Substitutions in a nanobody against a RelE/ParE family toxin

The nanobody covers a surface made of helices and a neighboring strand near the N-terminus of its target, a type II toxin-antitoxin system RelE/ParE family toxin from Bacteroidota. All structures and effects on binding described here are computed, not measured.

Target sequence: MPVNVIYNKKFLKDLALLPSKQRIKVEKLVFQEIPAYEHLSEIKNLKKLQGYELYFRIRVGDYRIGLKIENQNLVFERILHRKDIYNLFP

Starting nanobody: QVQLVQSGGGLVQAGGSLRLSCAASVRLDSLATMGWYRQAPGKQRELVADIFRLGSTEYADSGKGRFTISRDNAKNTVYLQMNRLKPEDTAVYYCHAVVIPGGGARAWGQGTQVTVSS

Backbone model:
């Protein structure tokens, strides 16, 4: 079952502010690779946030992509530095 | 409901050039990415080139140095310039987009045949 990806405005703003090397890496992952996947298990470095049922993060270097996963919907919500993710996401 | 309409393609001799076009039914800034995949007989569909919303580009190794992706935002159109074509470039080429609003739906063009004769 293909995943359905949603990119909220705050995620897109966070993305535009990343350093260019990390931004390109995230763009490939979230706009090219993940939308082509048929199963969530294909997402590398995906980890559930402790204490939350529907919230996950994906590690990309020093950054973390915060997402909500409900059924087949992947909602990309934030990109935060690893130092900030637990304070600001969800 | 994003529609992608392709044009270009056809038969060309090795060493020749072709330009593929793909017109979107929406503004390009509503697309996370837009680009081209290809599928040769008996092979899986593979990325050729992609252009991201913020302008970054990516090329598969098979066409790097020979293929150039570009866009014209006023015409909602993306182009793939293919130079120094080889018989192994023979494939059906598909325009592809990932849509930002609503669901991140993936859209595909109708496909166009590119045939490179030796």
């Amino acid at each position: 079952m293909p995943v359905n990806v949603i990119y909220n405005k705050k995620f897109l703003k966070d993305l535009a502010l990343l350093p260019s090397k990390q931004r390109i890496k995230v763009e490939k992952l979230v706009f090219q690779e993940i939308p082509a996947y048929e199963h969530l298990s294909e997402i590398k470095n995906l980890k559930k946030l402790q204490g939350y049922e529907l919230y996950f993060r994906i590690r990309v270097g020093d950054y973390r992509i915060g997402l909500k996963i409900e059924n087949q919907n992947l909602v990309f919500e934030r990109i935060l530095h690893r130092k900030d993710i637990y304070n600001l996401f969800p | 409901q994003v529609q992608l309409v392709q044009s270009g393609g056809g038969l060309v001799q090795a060493g020749g050039s072709l330009r593929l076009s793909c017109a979107a039914s929406v503004r390009l800034d509503s697309l996370a990415t837009m680009g081209w995949y290809r599928q040769a007989p008996g092979k899986q569909r593979e990325l050729v080139a992609d252009i991201f919303r913020l302008g970054s580009t990516e090329y598969a190794d098979s066409g790097k140095g020979r293929f150039t992706i570009s866009r014209d935002n006023a015409k909602n159109t993306v182009y793939l310039q293919m130079n120094r074509l080889k018989p192994e470039d023979t494939a059906v080429y598909y325009c592809h987009a990932v849509v930002i609003p609503g669901g991140g739906a993936r859209a595909w063009g109708q496909g166009t045949q590119v045939t490179v004769s030796s």

Residues are numbered sequentially along each chain, not by an antibody scheme, and those not marked as the target's belong to the nanobody. At the start, CDR1 rests against target F31, CDR2 lies over the helix bearing target E27, K28 and Q32, and CDR3 reaches target V5, Y7, L12 and P35. Each candidate is built on the running best and compared with it, beginning with the starting nanobody.

Candidate 1. P101N, in CDR3, is favored by the calculation. Neither proline nor asparagine touches the target steadily, so the effect may be indirect, perhaps from freeing the loop's backbone. S56 now packs against target I24, and R106 trades its packing on target P35 and A36 for a hydrogen bond to the backbone of target Q32. This becomes the running best.

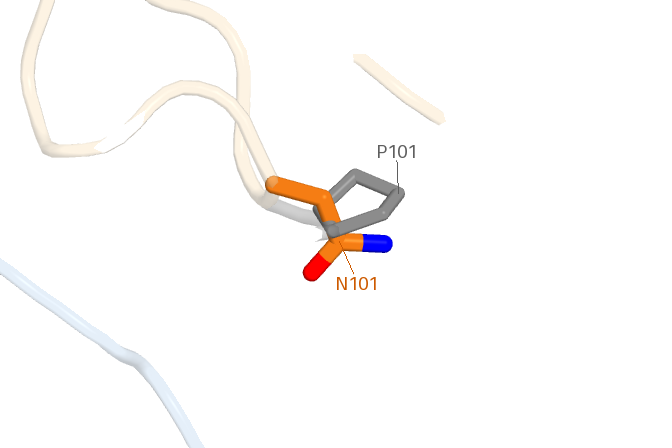
P101N, with no target residue near enough to draw; in the close-ups, old side chains are gray, new ones orange and target residues blue. Here and below, any dashes link polar atoms that lie close in one sampled model; the description keeps to bonds found in a majority of the models.

Candidate 2. S56G, G103N and R106K together are predicted to be very harmful. Glycine lacks the hydroxyl with which S56 bonded to target E27, and only grazes target I24. N103 rests against target N4, giving up a backbone hydrogen bond to target V5, and K106 loses the bond to target Q32. With all three bonds gone at once, no single substitution can be blamed.

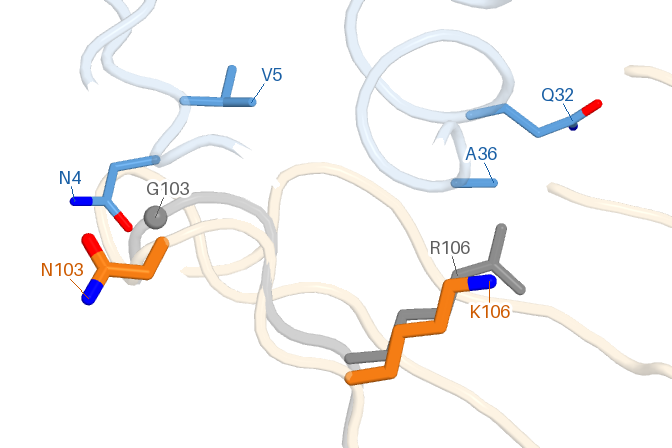
G103N and R106K, shown with target N4, V5, Q32 and A36.

Candidate 3. The calculation strongly disfavors S56L combined with G104N and R106S. The model cannot place this nanobody on the target with confidence, so there are no new contacts to read. Leucine cannot make the serine's hydrogen bond to target E27, and serine is probably too short to replace R106, but their separate effects are unknown.

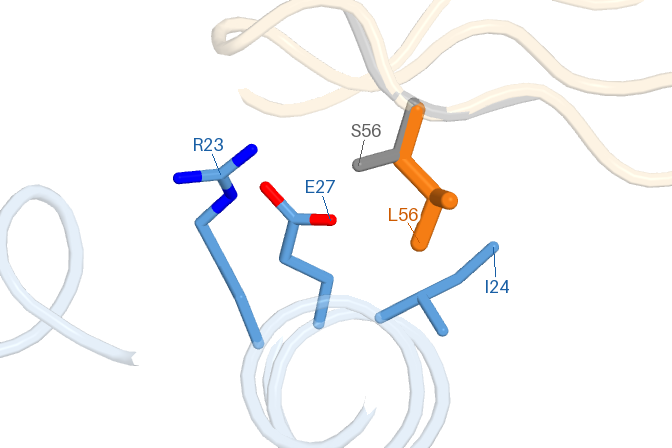
S56L laid onto the earlier design's pose, with target R23, I24 and E27.

Candidate 4. D50Y, in CDR2, is predicted to be very harmful. The aspartate accepted a hydrogen bond from target Q32, whereas the tyrosine merely packs against it. E58 and R106 also lose their bonds to that glutamine, suggesting that the bulky ring disrupts the polar contacts around it.

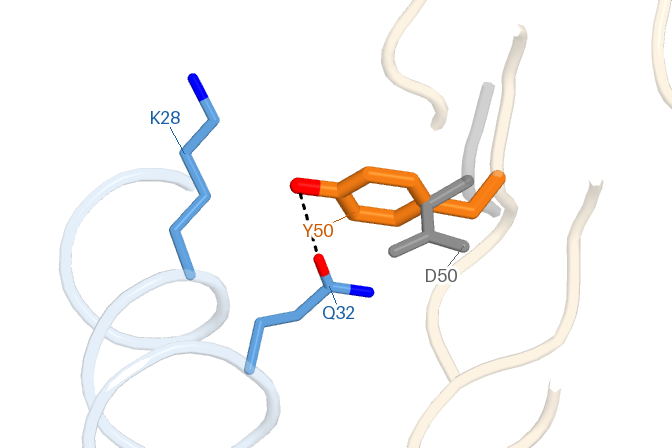
D50Y beside target K28 and Q32.

Candidate 5. T33A in CDR1, with V98L and V99P in CDR3, is strongly favored by the calculation. Where V98 only brushed target F31, the longer leucine packs against target Y7, F31 and P35, a hydrophobic patch well suited to it. Position 33 still just grazes target F31, and position 99 still has no steady contact. Leucine offers the most visible explanation, though its effect is not isolated. All three substitutions enter the running best.

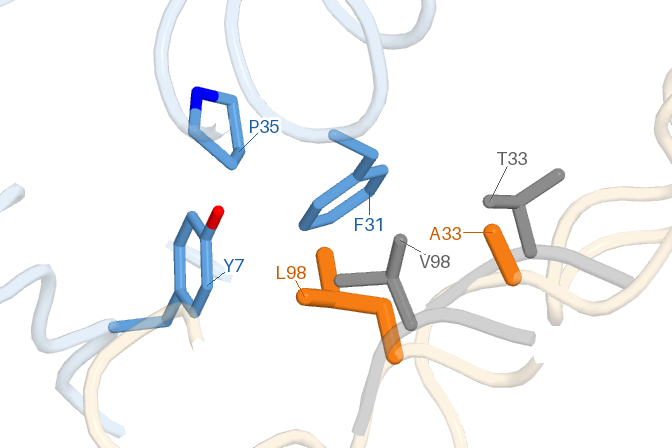
V98L and T33A, with target Y7, F31 and P35.

Candidate 6. A105N is predicted to be harmless, with no clear benefit. This CDR3 position makes no lasting contact with the target as either alanine or asparagine, which fits the neutral outcome. The running best keeps alanine.

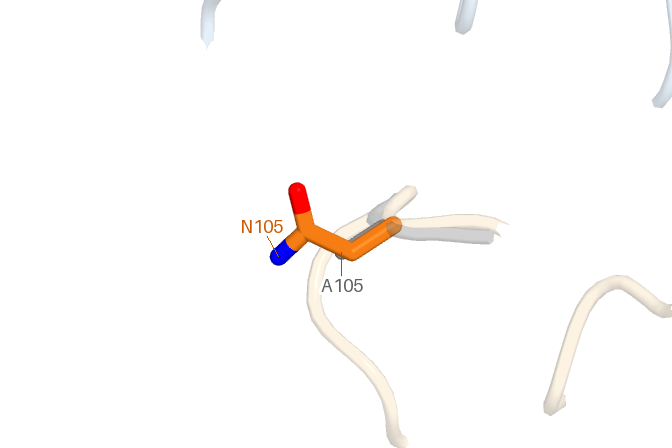
A105N, with no target residue close enough to be drawn.

Candidate 7. E58V, in CDR2, is predicted to be helpful. The glutamate formed a salt bridge with target K28, and valine keeps only the packing against that lysine. Exposed salt bridges often contribute little because water competes for both charges, so a compact nonpolar group against the lysine's hydrocarbon stem may be the better trade. V58 is carried forward.

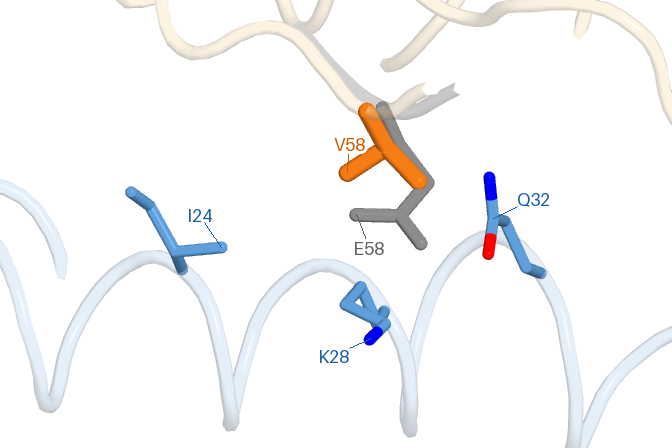
E58V among target I24, K28 and Q32.

Candidate 8. The calculation disfavors R106L. Leucine cannot donate the arginine's hydrogen bond to the backbone of target Q32, and makes only glancing contact with target P35. CDR3 also rearranges: G103 and G104 lose their backbone bonds to target V5, while new bonds form to target Y7 and N4, apparently without making up the loss.

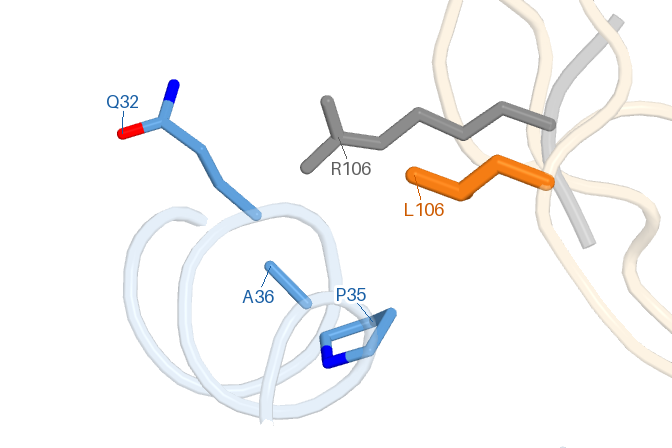
R106L, shown with target Q32, P35 and A36.

Candidate 9. R106T is predicted to be harmful. Threonine can form hydrogen bonds, but it is short and finds no steady partner on the target. Both glycines again let go of target V5. Since leucine and threonine cause a similar shift, the arginine's long reach to target Q32 may help hold CDR3 in position.

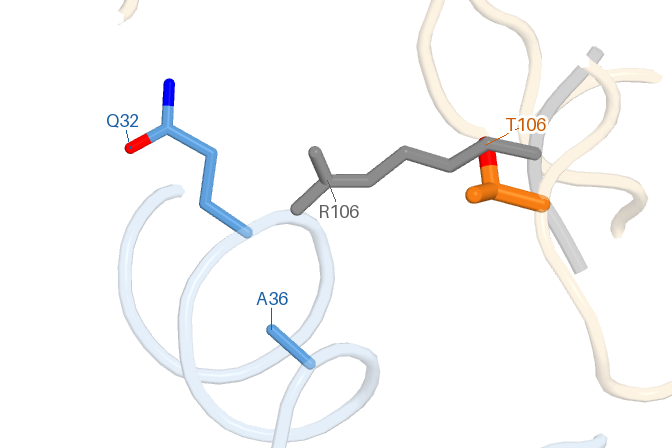
R106T, shown with target Q32 and A36.

Candidate 10. V58F, G103W and G104K are jointly disfavored by the calculation. The phenylalanine extends the packing from target K28 to Q32. However, the two large CDR3 residues hardly touch target N4 and lose the glycines' backbone bonds to target V5, and R106 releases target Q32. These losses may outweigh the added packing, but F58 cannot be judged separately.

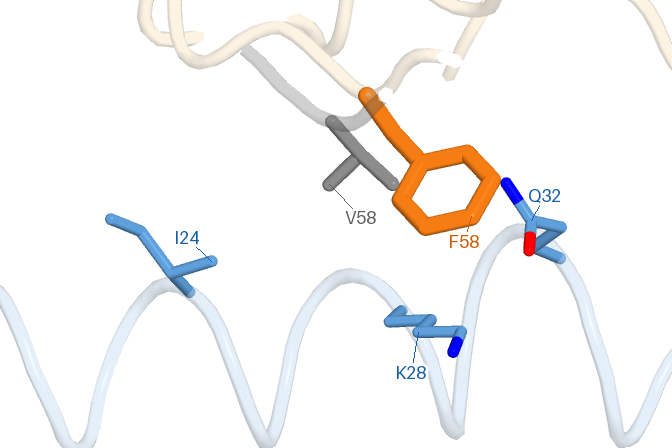
V58F among target I24, K28 and Q32.

Candidate 11. Combining D50G, G104M and R106T is predicted to be very harmful. None of the new residues keeps a steady contact, so the bonds from positions 50 and 106 to target Q32 vanish, as does the backbone pairing with target V5. R106T alone cost less, which suggests that D50G, G104M or both add to the damage.

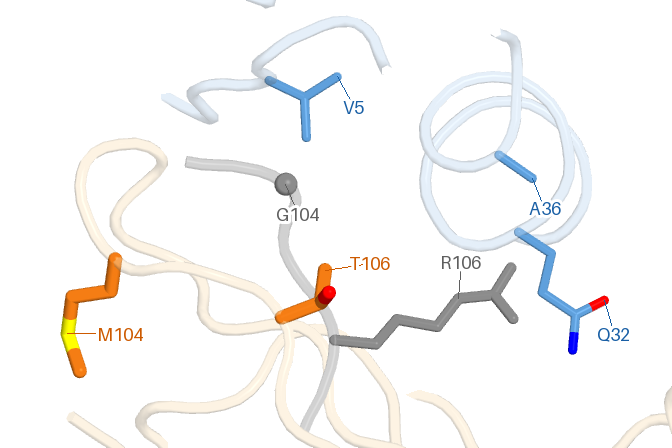
R106T and G104M, with target V5, Q32 and A36.

Candidate 12. A32V, F52L and G103H, one in each CDR, are strongly disfavored by the calculation. V32 adds contact with target Y7, but H103 loses the backbone bond to target V5. L52 still packs against target E27, K28 and F31, yet misses target Q32, which the phenylalanine reached. D50 loses its bond to that glutamine too. Any of the three substitutions could contribute.

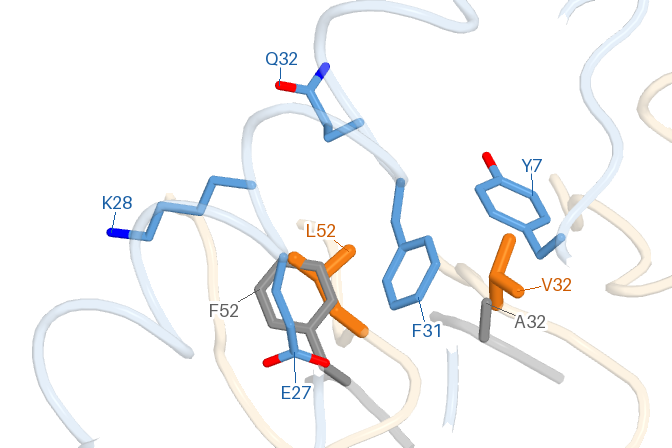
F52L and A32V, with target Y7, E27, K28, F31 and Q32.

Candidate 13. G103Y on its own is predicted to be harmful. The tyrosine finds no stable contact, positions 103 and 104 both lose their backbone bonds to target V5, and R106 loses its bond to target Q32. Glycine can adopt backbone angles that are difficult for other residues, and the loop may need that freedom to lie along the target's strand.

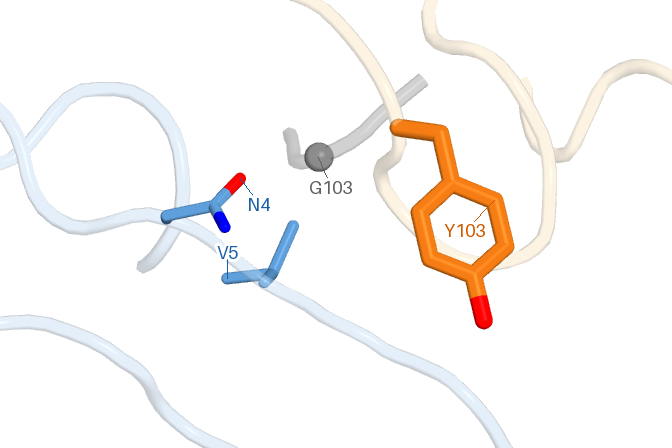
G103Y next to target N4 and V5.

Candidate 14. The calculation strongly disfavors F52L alone, so this substitution could account for the result of candidate 12. Contact with target Q32 is again lost at both positions 52 and 50. CDR2 seems to settle differently: R53 meets target F31 and L54 meets target R23, while S56 leaves target I24. Leucine is hydrophobic but appears too small to fill the ring's place.

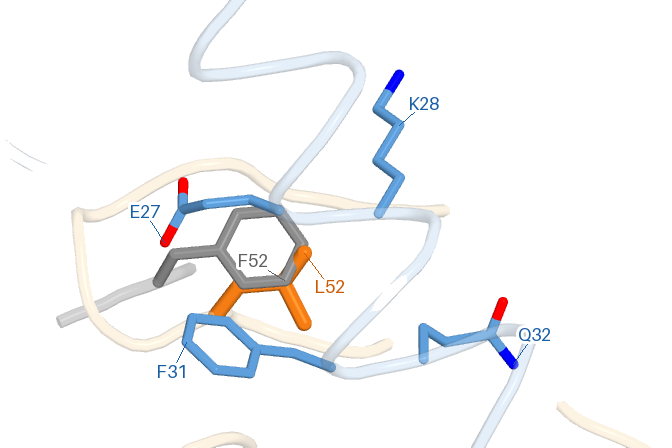
F52L against target E27, K28, F31 and Q32.

Candidate 15. A32I, S56P and I100K together are predicted to be very harmful. No reliable placement of the nanobody emerges, so any explanation rests on the old contacts. Isoleucine adds bulk beside target F31, proline removes the hydroxyl that bonded to target E27, and lysine puts a charge where I100 packed against target L12.

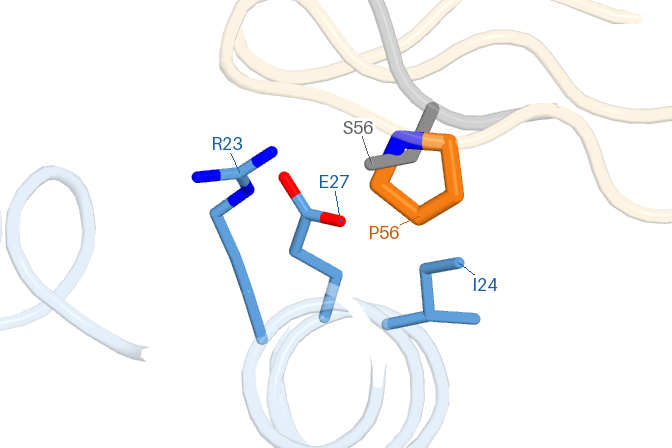
S56P laid onto the earlier design's pose, with target R23, I24 and E27.

Candidate 16. S56Y is strongly disfavored by the calculation. This single change leaves the model without a trustworthy arrangement of the complex. Tyrosine has a hydroxyl, but carries it much farther from the backbone. Together with the candidates containing glycine, leucine and proline here, this suggests that the spot by target I24 and E27 suits a small hydrogen bond donor.

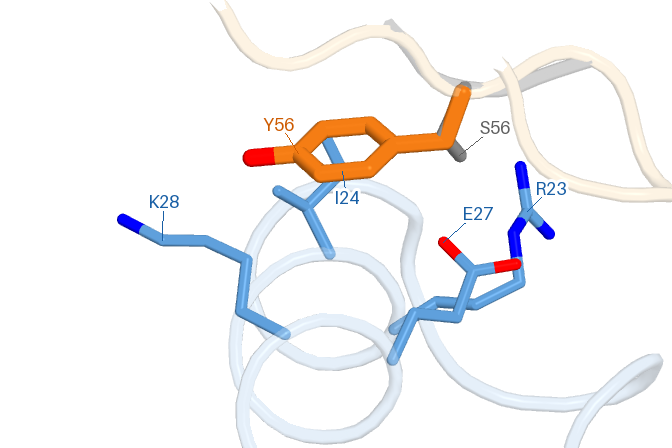
S56Y laid onto the earlier design's pose, with target R23, I24, E27 and K28.

Candidate 17. F52M is predicted to be very harmful. Like leucine, methionine retains target E27, K28 and F31 but misses target Q32, and D50 loses its hydrogen bond. In CDR3, L98 leaves target Y7 and G103 releases target V5. A flexible chain seems no replacement for a broad, flat ring on this helix.

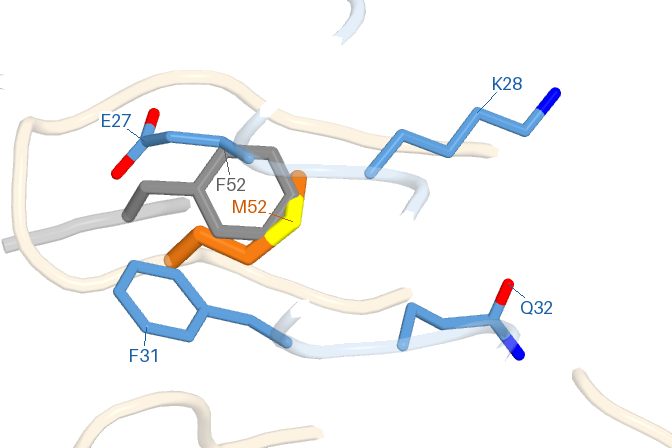
F52M against target E27, K28, F31 and Q32.

The best design overall is candidate 7, carrying T33A, E58V, V98L, V99P and P101N. The calculation strongly favors it over the starting nanobody and models its interface with confidence.

Final nanobody: QVQLVQSGGGLVQAGGSLRLSCAASVRLDSLAAMGWYRQAPGKQRELVADIFRLGSTVYADSGKGRFTISRDNAKNTVYLQMNRLKPEDTAVYYCHALPINGGGARAWGQGTQVTVSS

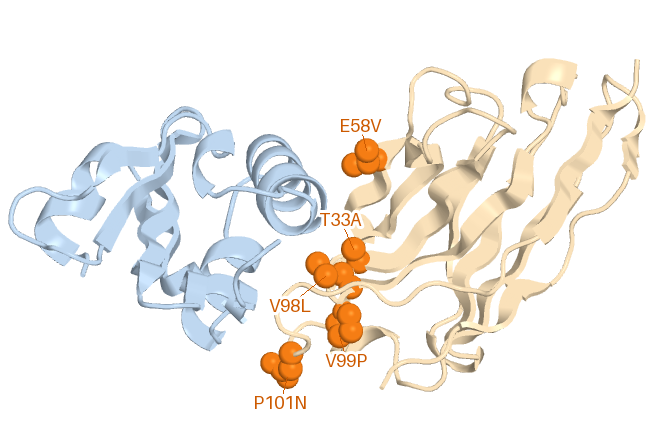
The whole final complex, with the target pale blue, the nanobody pale orange and the side chains that differ from the start as orange spheres.

On the target's helix, the predictions favor phenylalanine at nanobody position 52, spanning target E27, K28, F31 and Q32. Around it they favor short polar residues, D50 for target Q32 and S56 for target E27, and a compact nonpolar V58 against target K28. Hydrophobic side chains cover the neighboring surface: L98 on target Y7 and F31, with A32 on target F31, L54 on target L15 and A16, and I100 on target L12, although none of these is tested alone. In CDR3, the preferred arrangement has G103 and G104 pairing with the backbone of target V5 and R106 reaching the backbone of target Q32.

The predictions argue against large rings at positions 50 and 56, aliphatic replacements for F52, bulky side chains on the glycine pair and shorter residues in place of R106. New contacts made at the expense of the hydrogen bonds to target Q32 and V5 are generally a poor trade in these calculations.